# Nanobody recognition of a Mucilaginibacter peptidyl-prolyl cis-trans isomerase

Target, the isomerase: MYYQVVKPGTGAAATINSTVTVNYRGKLLNGPPFDSANGYSSPLAALVRGWQIGVPHIKAGGNIVLFVPSALGYGGASLGPIPPNSVLIFDIDLTGVK

Starting nanobody, numbered sequentially along its chain: QVQLVESGGGLVQAGGSLRLSCAASGSTSRIEVMGWYRQAPGKERELVAAILLLYGTTYYADSVKGRFTISRDNAKNTVYLQMNSLKPEDTAVYYCAARLKPQPELYWGQGTQVTVSS

This is the structural model for those sequences.
């Protein structure tokens, strides 16, 4: 998996046991966006493995771009508009950590 | 933590139509994509149609293109599958499925039987 820390952040560090609050945009590699959200909150452990690996590289107030290969994303269980074995690009603003 | 409830299945003659509905409840704002799978006896479950809830982008399996249409009620967390020109090979249990914002697992309904008689 490849990632780019755009801003490291200054707030709380995210760990696998954290609940994270994010603004994010998801798109296919060379393809259209498939989702976005503002103020989305979730336990990090419930999210795709690429997020579990990538998000702890920043603190609250940070921004990271993840290039998530299929094995760390949806794998073969993607629903059709997100084809199986897709590489996903997530631009993530980490706005809160609990 | 979403529940999916299918309705609209039944018995229909070949060439006929049915409309399936899937109502989502619970954490519905967290849903990224909804769709329909089907499983005929002795076969693997296959994706039939899906729709991205934010962008409206649709997908159809080749076997149903031009006959089936997926749509969403923007005011409700309900998706529909309009099935026209039904064939005996469309006979299956049809399952509604959803994935939450970027979670790996699919949520499933209990399924509704569609039987197409020749």
């Amino acid at each position: 998996m490849y990632y780019q820390v755009v801003k490291p952040g200054t707030g709380a560090a995210a760990t696998i046991n954290s609940t994270v609050t994010v603004n994010y945009r998801g798109k296919l590699l060379n393809g259209p966006p498939f989702d976005s959200a503002n103020g989305y909150s979730s336990p990090l452990a419930a999210l795709v493995r690429g997020w579990q690996i990538g998000v702890p590289h920043i603190k609250a107030g940070g921004n990271i771009v993840l290039f998530v290969p299929s094995a760390l994303g949806y794998g073969g269980a993607s629903l059709g508009p997100i084809p199986p074995n897709s590489v996903l690009i997530f631009d993530i603003d980490l706005t809160g950590v609990k | 933590q979403v529940q999916l409830v299918e309705s609209g299945g039944g018995l229909v003659q070949a060439g006929g139509s049915l409309r399936l509905s899937c109502a989502a409840s619970g954490s519905t704002s967290r849903i990224e994509v909804m769709g329909w799978y089907r499983q005929a006896p002795g076969k693997e479950r296959e994706l039939v149609a899906a729709i991205l809830l934010l962008y409206g982008t649709t997908y159809y399996a080749d076997s149903v293109k031009g006959r089936f249409t997926i749509s969403r009620d923007n005011a409700k967390n309900t998706v529909y599958l309009q099935m026209n020109s039904l064939k005996p090979e469309d006979t299956a249990v049809y399952y509604c499925a959803a994935r939450l914002k970027p979670q790996p697992e699919l949520y499933w309904g209990q399924g509704t039987q569609v039987t197409v008689s020749s």

All structures and binding effects described here were predicted by computation, and none is an experimental observation.

Candidate 1. The binder bearing L54Y+R99L+P102W was predicted to engage the target far less tightly than the parent sequence, here the starting nanobody. No reliable pose emerged. In CDR3, Pro102 had nestled against target Tyr24, Leu47, Trp51 and Phe90, a hydrophobic pocket possibly too small for tryptophan. Leu54 and Arg99 had also touched the target, so the cause remained open.

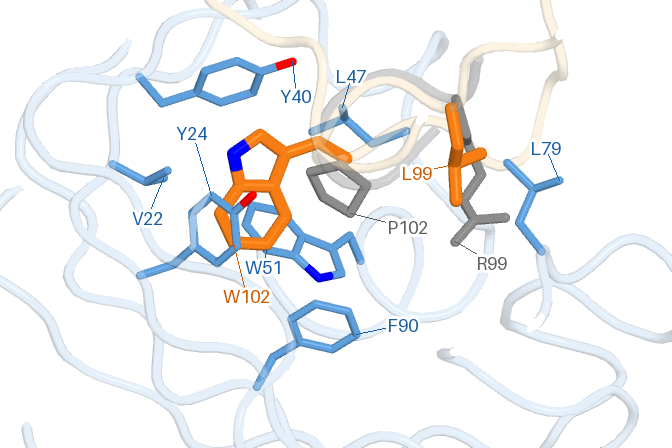
P102W and R99L overlaid on the parent pose near target Tyr24, Trp51 and Leu79, with old side chains gray, new ones orange and target residues blue. Dashes in these pictures mark polar contacts in a single prediction; the text goes by what most predictions agree on, which may be fewer bonds.

Candidate 2. With R30G+T58E+P102G, affinity was expected to fall steeply, and the complex could not be modelled with confidence. Glycine removed both the pocket-filling ring of Pro102 and the CDR1 side chain of Arg30, which had hydrogen-bonded to target Tyr40 and Ser41. It probably loosened both loops as well. Binder Thr58 had been peripheral.

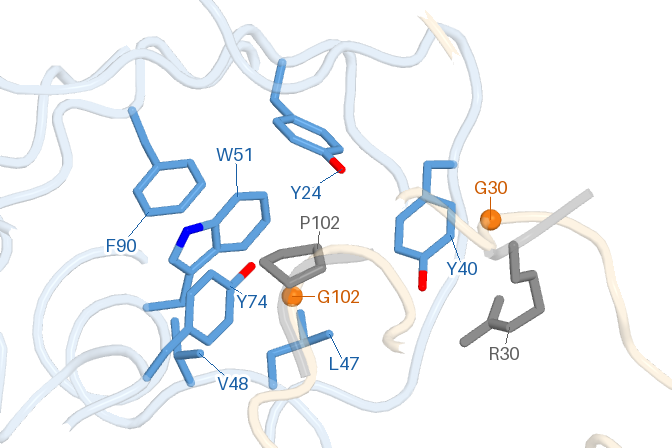
P102G and R30G overlaid on the parent pose near target Tyr24, Tyr40 and Trp51.

Candidate 3. Versus the parent sequence, E32M+A50L+P104Y was predicted to bind far worse, with no dependable pose. Binder Glu32 had hydrogen-bonded to target Tyr74, while Ala50 and Pro104 had rested on target Pro81 and Val48, respectively. Enlarging those two compact residues may have crowded the interface.

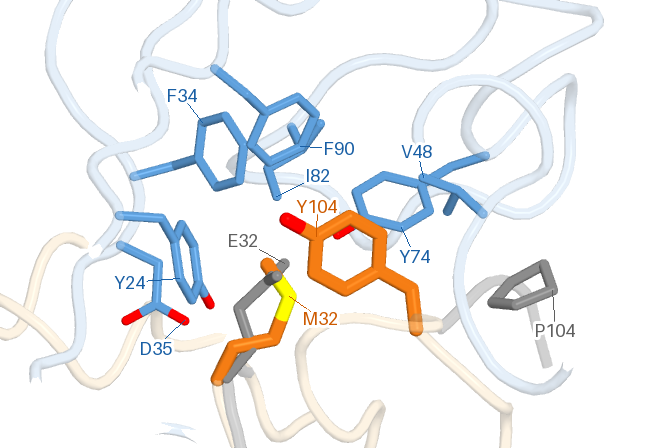
P104Y and E32M overlaid on the parent pose near target Phe34, Val48 and Tyr74.

Candidate 4. Swapping in R99V+K101Y+Q103I was computed to leave a much weaker binder, whose placement was uncertain. In CDR3, Lys101 had formed a salt bridge with target Asp35, which neutral tyrosine could not reproduce. Binder Arg99 and Gln103 had touched target Tyr74 and Ala46, so their replacement may also have mattered.

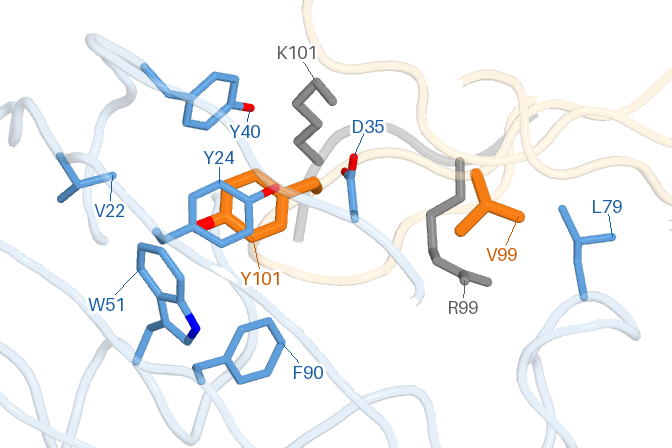
K101Y and R99V overlaid on the parent pose near target Asp35, Tyr40 and Leu79.

Candidate 5. The binder bearing V33I+P102V was predicted to engage the target more tightly, and became the parent sequence. Val102 kept the contacts with target Tyr24, Leu47 and Trp51 and the backbone hydrogen bond to Val48. It lost Phe90 but gained a backbone hydrogen bond to Tyr74, plausibly because valine has the amide hydrogen that proline lacks. In CDR1, the longer Ile33 reached target Pro81 as well as Leu79. Either replacement could have supplied the gain.

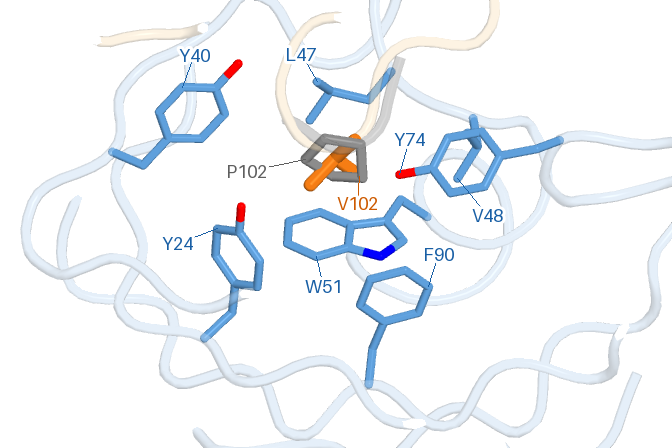
P102V among target Tyr24, Leu47, Val48, Trp51 and Tyr74.

Candidate 6. With T28V+E32L+Q103R, affinity was expected to rise, and all three were carried forward. Binder Glu32 had held a negative charge beside target Asp35. Leu32 gave up the hydrogen bond to Tyr74 but lay against Phe34, Asp35 and Tyr74, presumably without that repulsion. Binder Arg103 hydrogen-bonded to the backbone of target Ala46 and reached Leu47, while Ile33 exchanged Pro81 for Ile82. Val28 made no lasting contact.

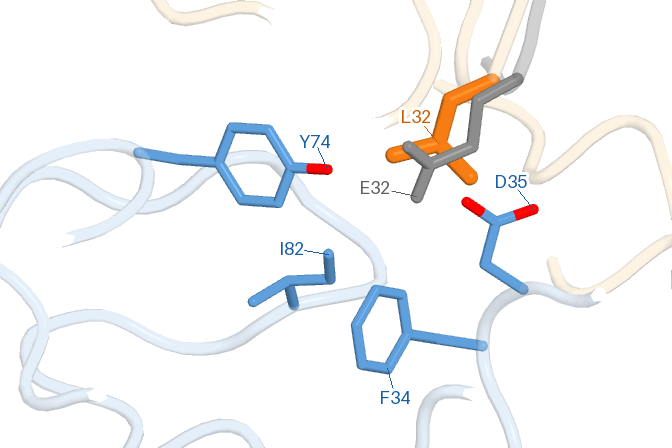
E32L beside target Phe34, Asp35 and Tyr74.

Candidate 7. Versus the parent sequence, R30F+L100P was modelled to bind about equally well, and was not retained. Binder Phe30 still leaned on target Tyr40 without the hydrogen bonds of arginine, suggesting that these were dispensable or offset. Position 100 only grazed target Tyr74 with either side chain. Binder Arg103 shifted from target Ala46 and Leu47 to Ser42.

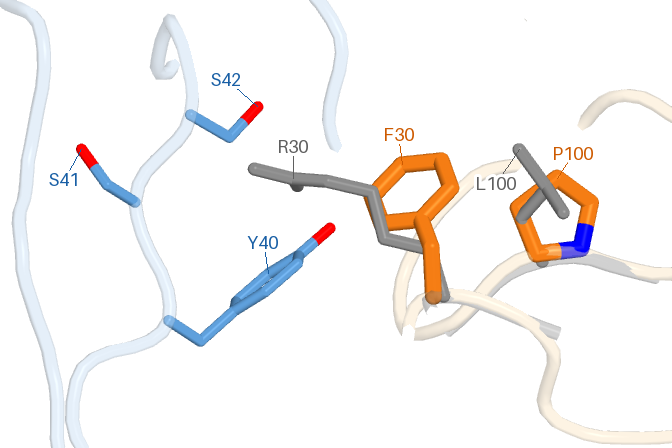
R30F and L100P, with target Tyr40, Ser41 and Ser42.

Candidate 8. Swapping in I51W+Y55M+K101I was predicted to leave a weaker binder. Ile101 lost the salt bridge to target Asp35 and the hydrogen bond to the Ser36 backbone. Binder Arg30 took over both, but abandoned Tyr40 and Ser41, so the compensation was probably incomplete. In CDR2, Met55 preserved the contacts with target Pro33, Phe34 and Asp35, and Trp51 made no steady contact.

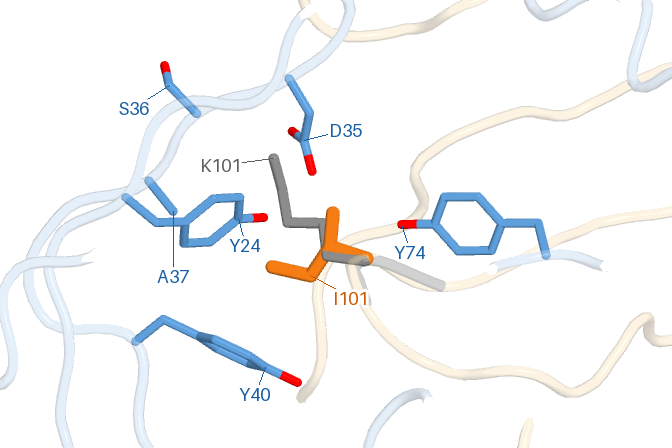
K101I near target Asp35, Ser36 and Tyr40.

Candidate 9. The binder bearing R99M+L100M+L106V was computed to engage the target more tightly, and became the parent sequence. Met99 kept the contact with target Leu79 but lost Tyr74, Met100 only brushed Tyr74, and Val106 had no stable partner. Binder Arg103 moved its hydrogen bond from target Ala46 to Ser42. The contacts did not explain the gain, although uncharged methionine may have suited the hydrophobic Leu79 better than arginine.

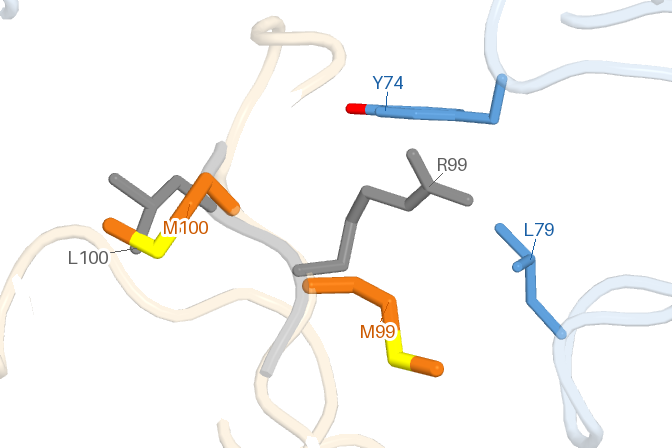
R99M and L100M near target Tyr74 and Leu79.

Candidate 10. With L54S+T57A+P104S, affinity was expected to fall. In CDR2, Ser54 no longer covered target Asp35 and Ser36, and Ala57 largely withdrew from Pro81. A new hydrogen bond from binder Tyr55 to target Ser36 apparently did not repay the lost packing. Position 104 was marginal before and after, though serine may have made CDR3 more flexible.

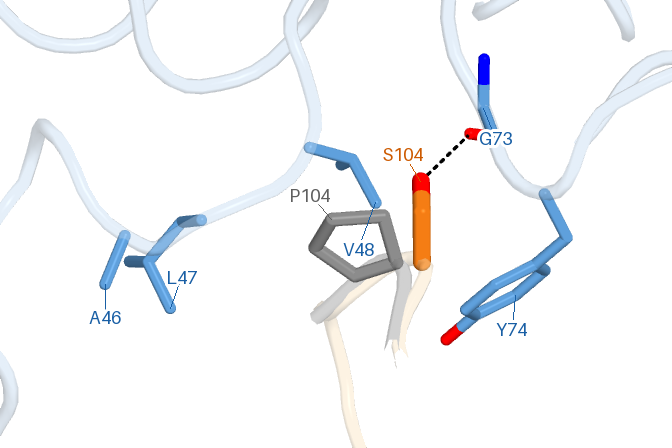
P104S near target Ala46, Leu47, Val48 and Tyr74.

Candidate 11. Versus the parent sequence, R30Y+I51W+E105I was predicted to bind worse. Binder Tyr30 kept the contact with target Tyr40 but lost the hydrogen bond to the Ser41 backbone, a loss tolerated in candidate 7. Binder Trp51 and Ile105 had no steady partners, leaving the decline poorly explained. I51W was shared with candidate 8 and may have disturbed the nanobody itself.

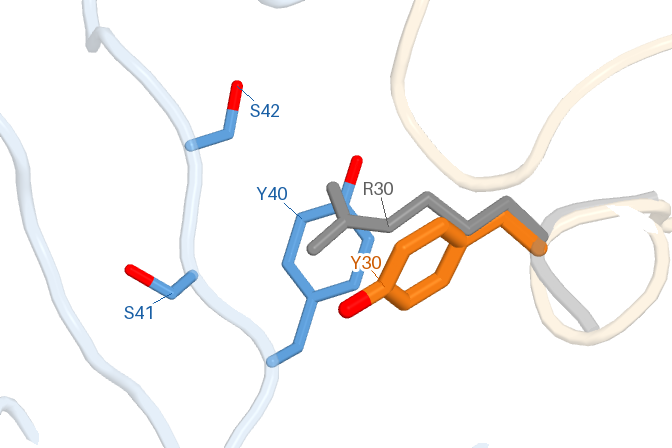
R30Y beside target Tyr40, Ser41 and Ser42.

Candidate 12. Swapping in L32N+M100L+V102P was computed to leave a far weaker binder, without a credible pose. Asn32 put a polar amide where leucine had met target Phe34 and Tyr74. Restoring proline at binder position 102 probably removed the backbone hydrogen bond to Tyr74. Since the starting nanobody had docked with both Pro102 and Leu100, these reversions seemed an incomplete explanation.

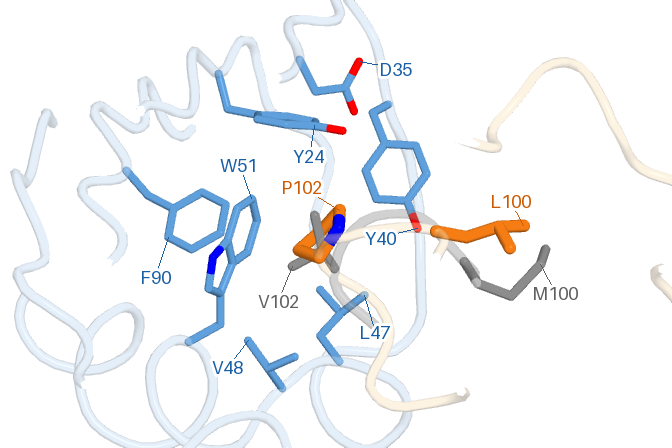
V102P and M100L overlaid on the parent pose near target Tyr24, Leu47 and Trp51.

Candidate 13. The binder bearing R30Y+V102S+R103L was predicted to engage the target far less tightly than the parent sequence. Ser102 kept the backbone bond to target Val48 but lost the bond to Tyr74 and all packing against Tyr24, Leu47 and Trp51, suggesting that it was too small and polar for the pocket. Binder Leu103 touched only target Ala46, Tyr30 again lacked the bond to Ser41, and Lys101 lost two hydrogen bonds.

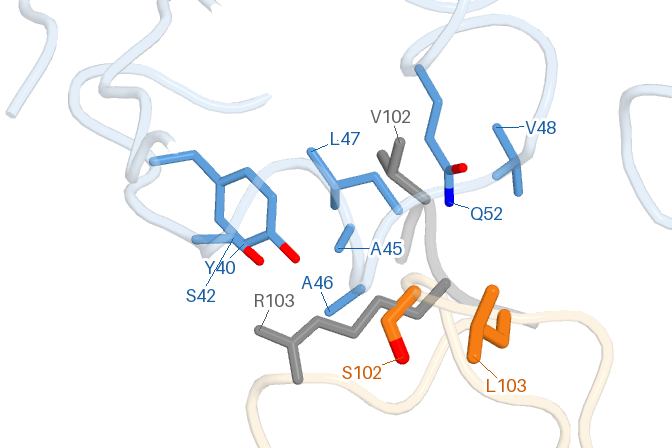
V102S and R103L near target Ser42, Ala46, Leu47 and Val48.

Candidate 14. With Y59R+V102N+E105Q, affinity was expected to fall sharply. Yet binder Asn102 kept both backbone bonds and added a hydrogen bond to target Tyr24, while Arg59 added one to the backbone of target Gly80. Gln105 had no steady contact. Asn102 did lose target Leu47, and stripping water from its amide in a hydrophobic pocket may have cost more than the new bonds returned.

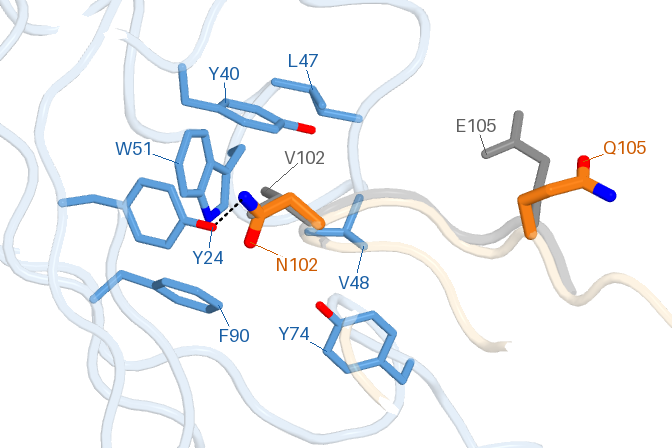
V102N and E105Q, with target Tyr24, Tyr40, Leu47 and Trp51.

Candidate 15. Versus the parent sequence, R103Q+E105G was modelled to bind about equally well, and was not adopted. Binder Gln103 gave up the hydrogen bond to target Ser42 and firm contact with Ala46 and Leu47, while position 105 remained peripheral. Arg103 thus appeared dispensable, although new contacts of binder Lys101 with target Tyr40, and Pro104 with Val48, may have compensated.

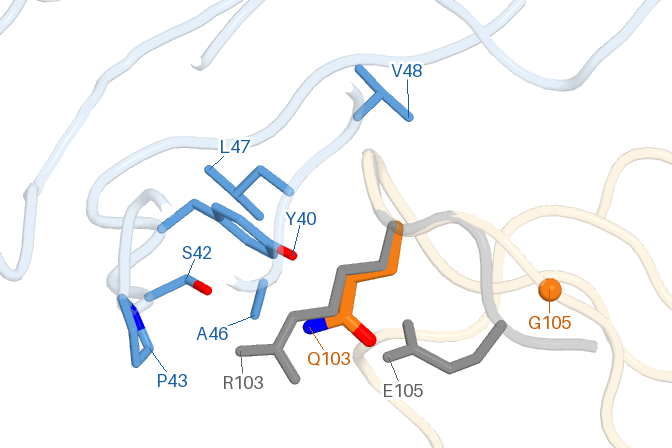
R103Q and E105G near target Ser42, Ala46 and Leu47.

Candidate 16. Swapping in L52I+Y55N+V102P was predicted to leave a much weaker binder, and no trustworthy pose was found. Binder Leu52 had bridged target Phe34 and Pro81, and Tyr55 had covered Pro33, Phe34 and Asp35. Altered branching and a smaller polar residue could have disrupted this CDR2 surface, compounding the return of proline to position 102.

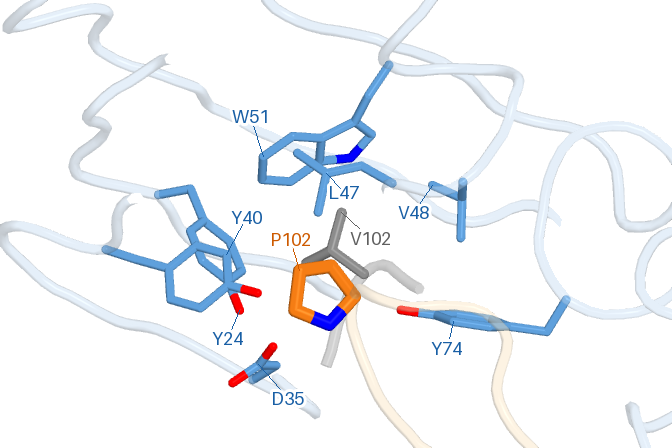
V102P overlaid on the parent pose near target Tyr24, Val48, Trp51 and Tyr74.

The best design was candidate 9, carrying T28V+E32L+V33I+R99M+L100M+P102V+Q103R+L106V. It had a confidently modelled interface and was predicted to bind far better than the starting nanobody.

Final sequence: QVQLVESGGGLVQAGGSLRLSCAASGSVSRILIMGWYRQAPGKERELVAAILLLYGTTYYADSVKGRFTISRDNAKNTVYLQMNSLKPEDTAVYYCAAMMKVRPEVYWGQGTQVTVSS

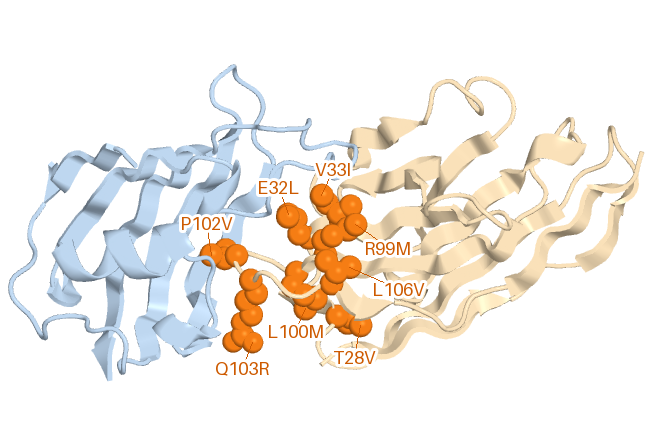
The final complex, with the target pale blue, the binder pale orange and side chains that differ from the start as orange spheres.

Although no replacement was tested alone, the predictions favored a compact hydrophobic residue at binder position 102. Valine met target Tyr24, Leu47 and Trp51 while its backbone bonded to Val48 and Tyr74. Beside it, they favored a positive Lys101 facing target Asp35, and a nonpolar Leu32 over an acidic residue near that same aspartate. Ile33 and Met99 supplied hydrophobic contact with target Ile82 and Leu79. In CDR2, the favored designs kept Leu52, Leu54, Tyr55, Thr57 and Tyr59 spread across target Pro33 to Ser36, Gly80 and Pro81. Binder positions 30, 100, 103 and 105 tolerated some variation.

The predictions disfavored combinations that placed tryptophan, glycine, serine or asparagine at binder position 102 or restored its proline. The same held for those that removed the charge at 101, trimmed the CDR2 side chains or introduced tryptophan at 51. Extra hydrogen bonds did not appear to make up for lost hydrophobic fit.